# Side-chain swaps in a nanobody against a phosphatase

The nanobody covered a patch of a phosphatase formed by two helices and their neighbouring loops, where hydrophobic side chains lay among acidic ones and exposed backbone.

Target sequence: MDLRPKTIFCDIDGTLVKHELPWKNVIPNKKLEILDGTIEKFSEWDAKGYYIILVTGRKESLRENTIKQLSEAGIIYDKLVMGIGGGPRVLINDNKPDGEKTAFAINIKRNIGIKGVEI

Starting nanobody: QVQLVESGGGMVQPGGSLRLSCAASGFTFSNHTMSWVRRAPGKGPEWVSTINKGGDVIYYADSVKGRFTISRDNAKNTLYLQMNSLKPEDTALYYCARGAAIFGSLLGLDHWGQGTQVTVSS

In silico complex, binder last:
């Protein structure tokens, strides 16, 4: 069993904070609306030393505004990957020699939050 | 056993500067977000600043923005807080803590040092 800290690839809009229409994400100083479980789960994952990579379809041109919103919300992370496609996100990784799986995906209903997510 | 030992506190006049250090041991320092928290006399704990594992995502409380600078040296297992333009309101016991104050909650801080006293008085 691999005991190293996990790496979590985590969406922002509709997952950690309320999903808004894309044009609202350019409004200066707009505060993020937190979803259920974001504080609890991020605190748990950080305490376990997990790496948190935020992944978002928000365009690169919105990076400064997005970072400001995350800062005001206190959402800590290790990397922010922006401008990815809006379609399904697929993680491809090799199994360990003994067959232990190393790639997982968790789908949640939009805007329900991550309270029920177990990693 | 996780240990966090703060140092560098003292007495300074308003407008002065101090640099706090926090020596970490008993865990893989580079795998953890770190924070500074302070407790003024007669008050509850107040989050001051948080720095991610790599040192490139940093947050400050509004009360210290532009005056304090958090940093870390992962090779030396040391967390720092450079405090400039100190005010009497900054008088407090300053704690090094492991974890993040997410959405202003201190519940994510799982280990704390004993603190180092900073006193700012004319």
């Amino acid at each position: 069993m691999d005991l190293r800290p996990k790496t979590i690839f985590c969406d922002i809009d509709g997952t950690l904070v309320k999903h808004e229409l894309p044009w609202k994400n350019v409004i200066p100083n707009k505060k993020l609306e937190i979803l259920d479980g974001t504080i609890e789960k991020f605190s748990e994952w950080d305490a376990k030393g997990y790496y948190i990579i935020l992944v978002t379809g928000r365009k690169e041109s919105l990076r400064e505004n997005t970072i400001k919103q995350l800062s005001e919300a206190g959402i800590i992370y290790d990397k922010l990957v922006m401008g990815i496609g809006g379609g399904p996100r697929v993680l491809i990784n090799d199994n360990k020699p003994d067959g232990e799986k190393t790639a997982f995906a968790i789908n949640i209903k939009r805007n329900i939050g991550i309270k029920g997510v177990e990693i | 056993q996780v240990q966090l030992v703060e140092s560098g506190g003292g007495m300074v006049q308003p407008g002065g500067s101090l640099r706090l250090s926090c020596a970490a041991s008993g865990f893989t320092f580079s795998n953890h977000t770190m924070s500074w928290v302070r407790r003024a006399p007669g008050k509850g704990p107040e989050w001051v600043s948080t720095i991610n594992k790599g040192g490139d995502v940093i947050y400050y409380a509004d009360s210290v923005k532009g005056r304090f600078t958090i940093s870390r040296d992962n090779a030396k297992n040391t967390l720092y807080l450079q405090m400039n333009s100190l005010k009497p309101e900054d008088t407090a016991l300053y704690y090094c803590a492991r974890g993040a104050a997410i959405f202003g909650s201190l519940l994510g801080l799982d280990h704390w040092g004993q603190g180092t006293q900073v006193t700012v008085s004319s």

All structures and binding changes here were computed, not measured in the lab. Numbering runs sequentially along each chain, without an antibody scheme, and every swap was in the binder.

At the start, Thr33 in the binder's first binding loop, CDR1, hydrogen-bonded to target Asp46. In CDR2, Thr50, Asn52, Val57 and Tyr59 gathered around target Ile76, while Lys53 paired with target Asp78. In CDR3, Ile102 lay against target Ile39 and Phe42, and Phe103 against target Ile34 and Ala73.

## Isoleucine 102 to valine, phenylalanine 103 to asparagine

For Val102 with Asn103, the prediction was far worse binding than at the start. The variant could not be placed reliably on the target. Shortening one hydrophobic side chain and making its neighbour polar plausibly weakened CDR3's packing.

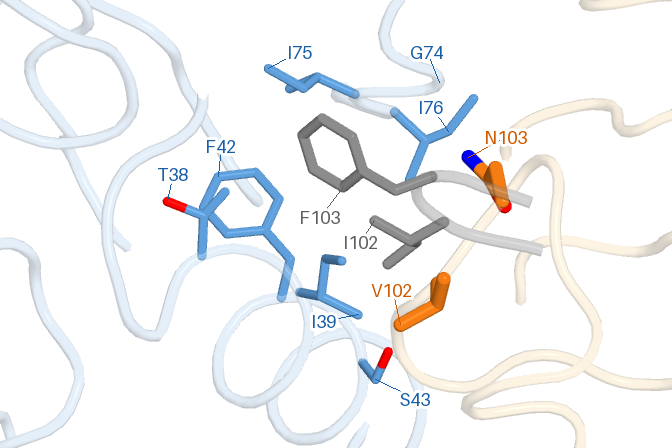
Val102 and Asn103 overlaid on the earlier pose near target Ile39 and Phe42, with old side chains gray, new ones orange and target residues blue. These views use one predicted model apiece and draw its polar contacts as dashes; the text follows the consensus of the predictions, so the two can differ.

## Threonine 33 to lysine, phenylalanine 103 to tryptophan

Built from the running best, still the starting design, this variant was predicted to be much the weaker binder. Its position was uncertain. Lysine may have been too long to replace threonine's bond to target Asp46, or tryptophan too bulky beside target Ile34.

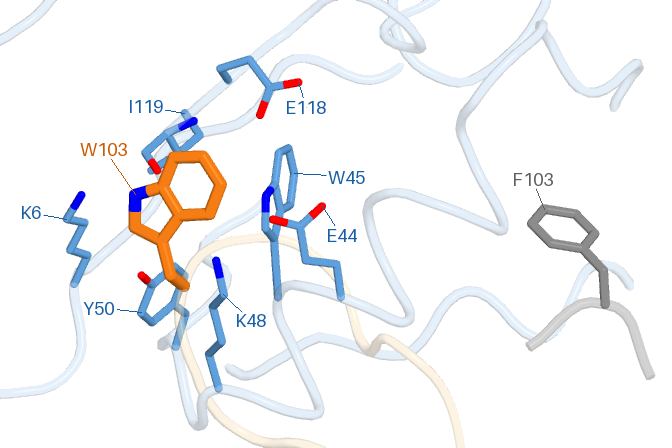
Trp103 overlaid on the earlier pose, with target Glu44, Trp45 and Lys48.

## Threonine 33 to glycine, valine 57 to methionine

The binder bearing Gly33 and Met57 was expected to stick far worse than the running best. No dependable arrangement emerged. Glycine removed the hydroxyl facing target Asp46, and methionine put a longer chain where valine had met target Ile76 and Tyr77. Either could have been costly.

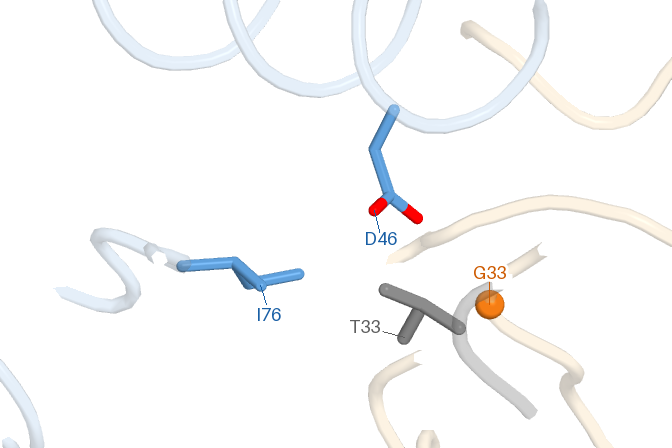
Threonine 33 to glycine, with target Asp46 and Ile76.

## Threonine 33 to serine, alanine 100 to proline

As a result of these swaps, predicted affinity increased, and both were carried forward. Binder Ser33 kept the hydrogen bond to target Asp46 and added another through its backbone. Where alanine had only grazed target Asp46 and Ile76, Pro100 rested against both, though binder Lys53 left target Gly49. Proline restricts the backbone and may also have steadied CDR3, but neither swap was tested alone.

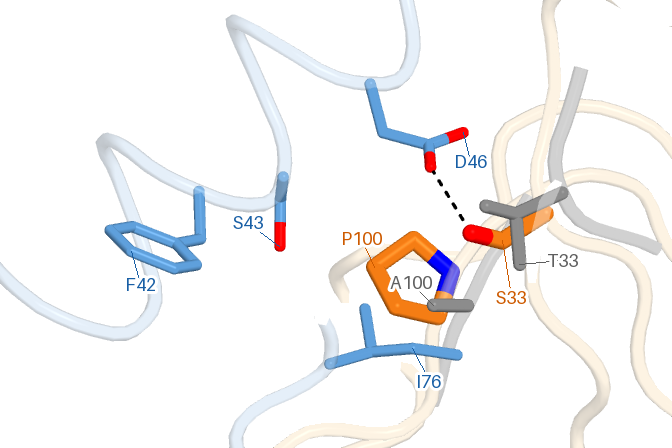
The swaps to Ser33 and Pro100, with target Phe42, Ser43, Asp46 and Ile76.

## Phenylalanine 103 to arginine, leucine 107 to arginine

With both arginines, the complex was predicted to be more stable, and this variant became the running best. Like phenylalanine, binder Arg103 lay against target Ile34 and Ala73 and shared a backbone hydrogen bond with the latter. It gave up target Ile39 but bonded to the backbone of target Leu32. Arginine suits such a site because its carbon stem can pack while its tip donates hydrogen bonds.

Binder Arg107 formed a salt bridge with target Glu40, where leucine had lacked a steady partner. Elsewhere, binder Ile102 reached target Thr38 and the backbone of binder Gly108 bonded to target Ser43, while binder Lys53 lost a salt bridge to target Asp46.

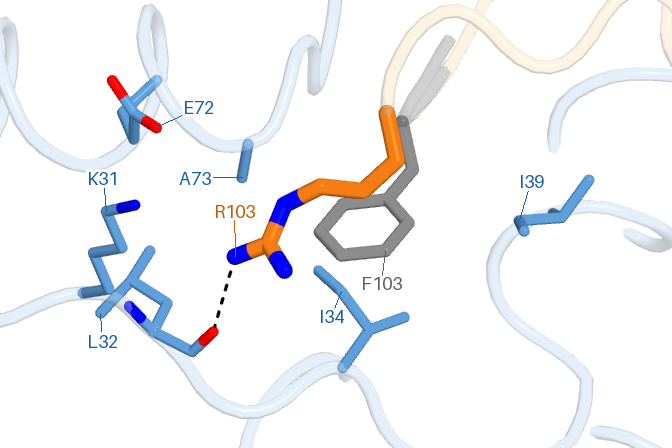
Phenylalanine 103 to arginine, with target Leu32, Ile34 and Ala73.

## Serine 33 to threonine, arginine 103 to glycine

Compared with the running best, this variant showed a large loss of predicted affinity. It had no trustworthy pose. Threonine retained a hydroxyl for target Asp46, so removing the arginine that met target Leu32, Ile34 and Ala73 seemed the likelier cause.

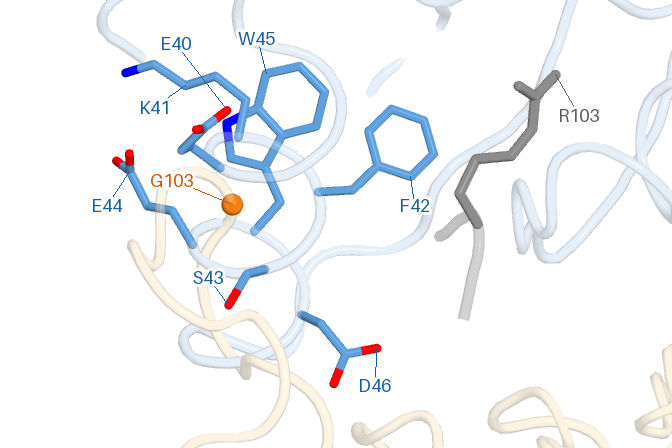
Gly103 overlaid on the earlier pose, with target Glu40 through Asp46.

## Arginine 98 to tyrosine, arginine 103 to tyrosine

The computed call on the two tyrosines was far worse, with the binding geometry unresolved. Binder Arg98 had only brushed target Ala47, but may have supported the loop's shape. Tyr103 may have been unable to reproduce arginine's bond to the backbone of target Leu32.

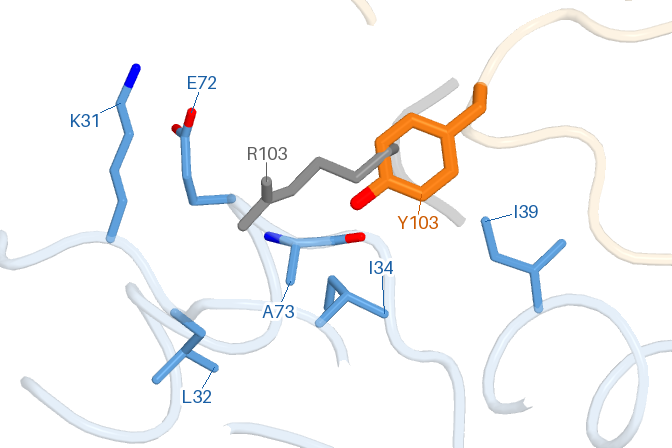
Tyr103 overlaid on the earlier pose, with target Leu32, Ile34 and Ala73.

## Arginine 103 to tryptophan, arginine 107 to isoleucine

This variant was modelled as a much weaker binder than the running best. Trp103 lost arginine's contacts and merely skimmed target Glu72, while uncharged Ile107 could not keep the salt bridge to target Glu40. Binder Lys53 regained its bridge to target Asp46, but binder Thr50, Ile102 and Gly108 each lost a contact. Hydrophobic bulk appeared a poor substitute for the two arginines.

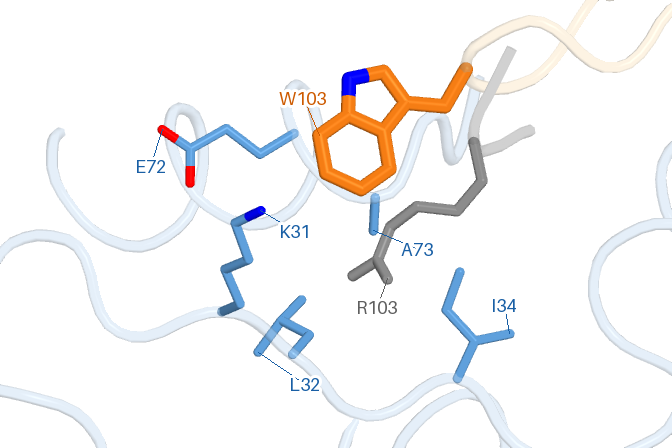
Arginine 103 to tryptophan, with target Leu32, Ile34 and Glu72.

## Serine 33 to threonine, lysine 53 to arginine

The binder bearing Thr33 and Arg53 was predicted to stick better than the running best, and replaced it. Threonine kept both bonds to target Asp46 and, with its extra methyl group, also touched target Ile76. Arg53 preserved lysine's contacts with target Tyr50, Tyr51 and Asp78, and its broader tip added a hydrogen bond to the backbone of target Gly49.

Binder Pro100 gained contact with target Phe42, while binder Thr50 lost target Ile76. Threonine's presence here suggested that Gly103 had been the problem in their earlier pairing.

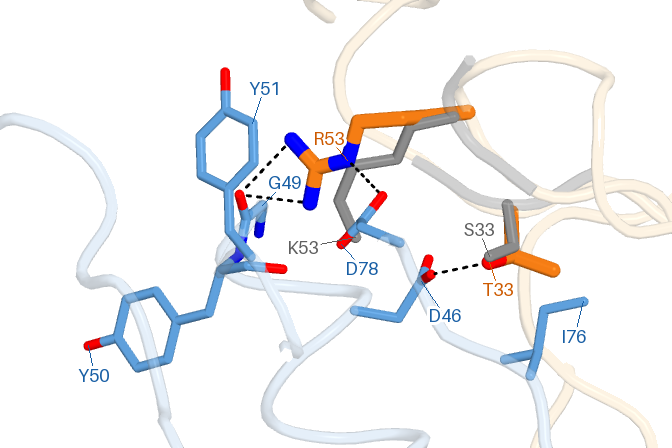
The swaps to Thr33 and Arg53, with target Asp46, Gly49, Ile76 and Asp78.

## Asparagine 31 to glutamate, arginine 53 to histidine

With these swaps, computed affinity decreased sharply. Glu31 settled against target Pro5 and Gly49, which asparagine had scarcely reached. His53 bonded to target Asp46 but lost the salt bridge to target Asp78 and both bonds to the target backbone. Removing a positive charge while adding a negative one probably suited this acidic patch poorly.

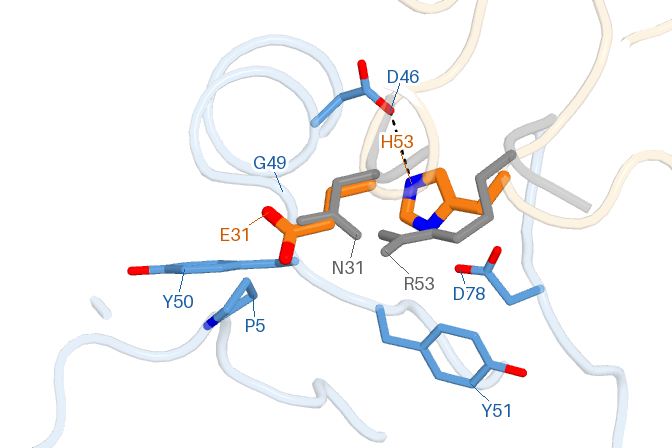
The swaps to Glu31 and His53, with target Pro5, Asp46, Gly49 and Asp78.

## Isoleucine 102 to glutamine, glycine 108 to threonine

Once the binder acquired Gln102 and Thr108, the complex was expected to be far less stable. It could not be modelled with confidence. Glutamine put a polar amide where isoleucine had met target Thr38, Ile39 and Phe42, and threonine may have disturbed glycine's backbone bond to target Ser43.

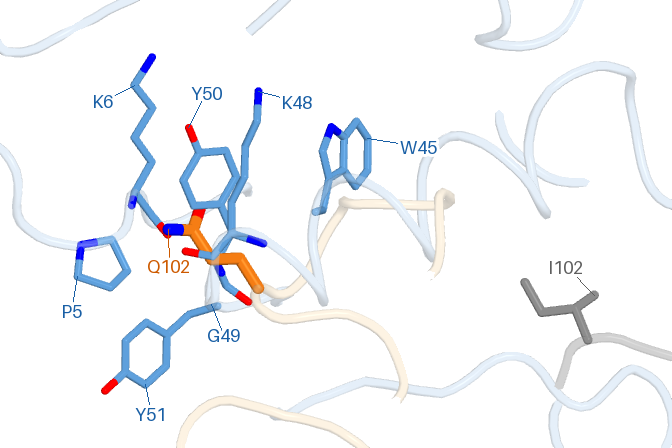
Gln102 overlaid on the earlier pose, with target Trp45, Lys48 and Tyr50.

## Asparagine 31 to leucine, isoleucine 51 to phenylalanine

Relative to the running best, this variant showed a steep loss of predicted affinity and no reliable placement. Binder Asn31 and Ile51 had both made only glancing contact with the target, so the contacts did not explain the result.

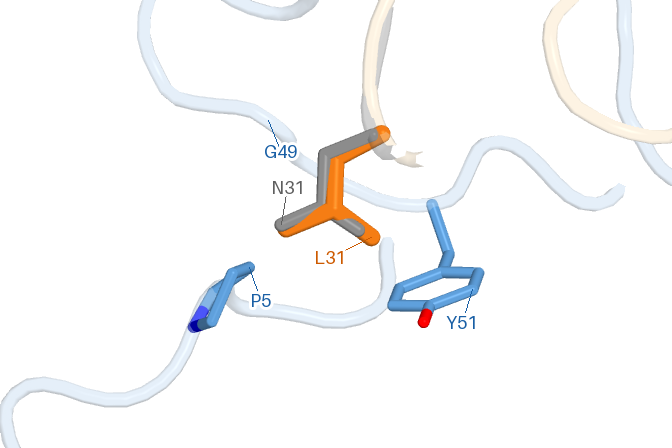
Leu31 overlaid on the earlier pose, with target Pro5, Gly49 and Tyr51.

## Tyrosine 59 to threonine, glycine 99 to isoleucine

For Thr59 with Ile99, the prediction was far worse, and the pose remained uncertain. Threonine was probably too short to replace a tyrosine that spanned target Ser71 and Gly74 through Ile76 and bonded to the backbone of target Ile75. Isoleucine may also have crowded CDR3 where glycine had lightly touched target Asp46.

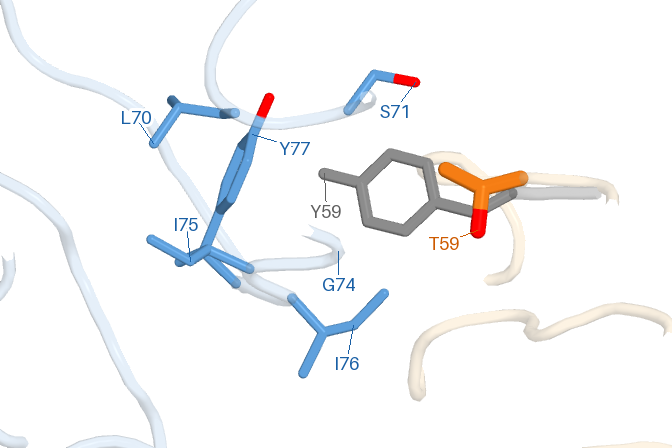
Thr59 overlaid on the earlier pose, with target Ser71, Gly74, Ile75 and Ile76.

## Tyrosine 59 to tryptophan, arginine 103 to asparagine

Made from the running best, this variant was computed to be by far the weaker binder. Trp59 lay against target Ser71, Ile76 and Tyr77 but lacked tyrosine's bond to target Ile75. Asn103 touched target Glu72 and bonded to its backbone, whereas arginine had by now formed a salt bridge there alongside its earlier contacts.

Binder Pro100 and Ile102 gained packing, but binder Thr33 and Asn52 came away from target Ile76, and Asn52 lost its bond to target Tyr77, suggesting a shifted interface.

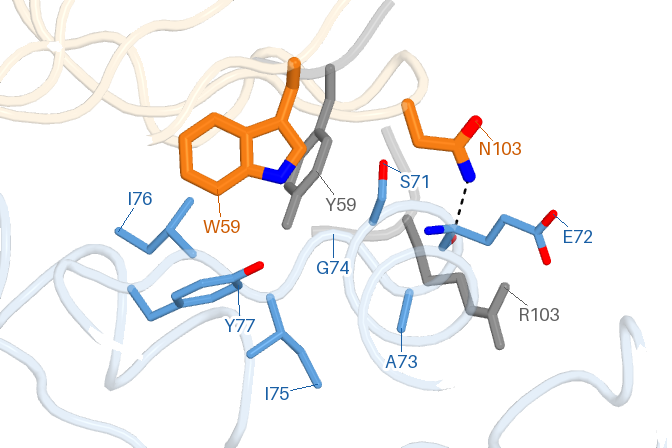
The swaps to Trp59 and Asn103, with target Ser71 through Tyr77.

## Threonine 33 to methionine, arginine 103 to tyrosine

The binder bearing Met33 and Tyr103 was predicted to stick far worse than the running best, and no convincing complex emerged. Methionine had no hydroxyl for target Asp46 and tyrosine no charge for target Glu72, so two polar anchors may have gone together.

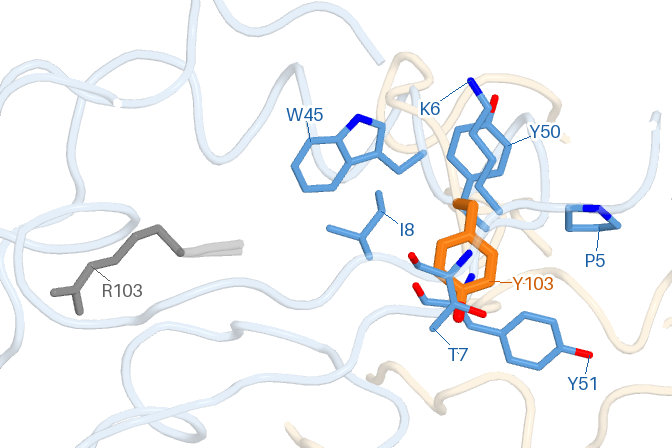
Tyr103 overlaid on the earlier pose, with target Pro5, Trp45 and Tyr50.

## Arginine 53 to valine, tyrosine 59 to asparagine

Following these swaps, expected affinity fell steeply, and the binder's placement was unclear. Valine could offer neither a salt bridge to target Asp78 nor side-chain hydrogen bonds, and asparagine probably covered little of tyrosine's footprint around target Ile75.

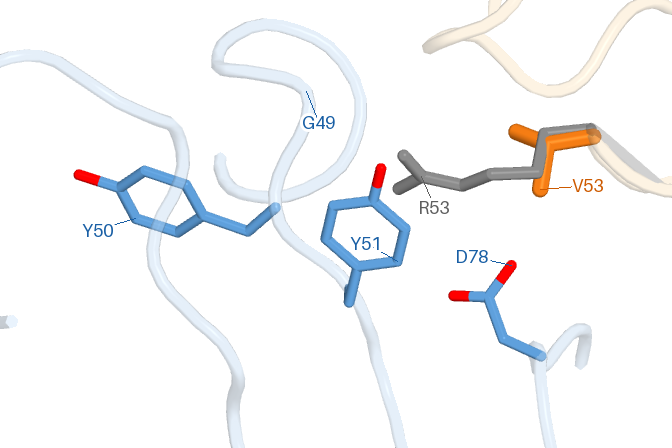
Val53 overlaid on the earlier pose, with target Gly49, Tyr50, Tyr51 and Asp78.

## The resulting design and what the target wants

The best design overall came from serine 33 to threonine with lysine 53 to arginine. It differed from the start at Arg53, Pro100, Arg103 and Arg107, position 33 having returned to threonine. It was predicted to bind far better than the start, with a confidently modelled interface.

Final nanobody: QVQLVESGGGMVQPGGSLRLSCAASGFTFSNHTMSWVRRAPGKGPEWVSTINRGGDVIYYADSVKGRFTISRDNAKNTLYLQMNSLKPEDTALYYCARGPAIRGSLRGLDHWGQGTQVTVSS

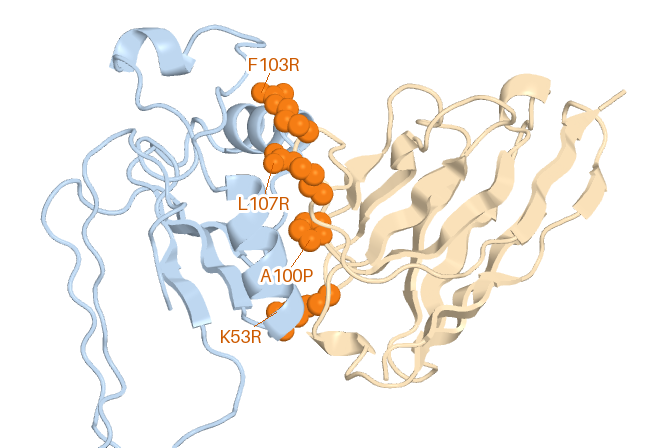
The final complex, with the target pale blue, the binder pale orange and side chains that differ from the start as orange spheres.

The predictions favored a hydrophobic centre, with binder Ile102 against target Ile39 and Phe42, Pro100 alongside it, and binder Asn52, Val57 and Tyr59 around target Ile76. At binder position 33 they favored a small hydroxyl side chain, serine or threonine, for target Asp46. Around this centre they favored arginines at binder positions 53, 103 and 107, paired with target Asp78, Glu72 and Glu40 respectively. Binder Arg53, Tyr59 and Arg103 shared a useful trait: each both packed against the target and hydrogen-bonded to its backbone.

The predictions disfavored variants that removed the hydroxyl at 33 or the charge at 53, replaced Tyr59 or Ile102, traded Arg103 for a small or aromatic residue, or enlarged Gly99 or Gly108. Because swaps always came in pairs, these preferences remain inferences, firmest where several variants agreed.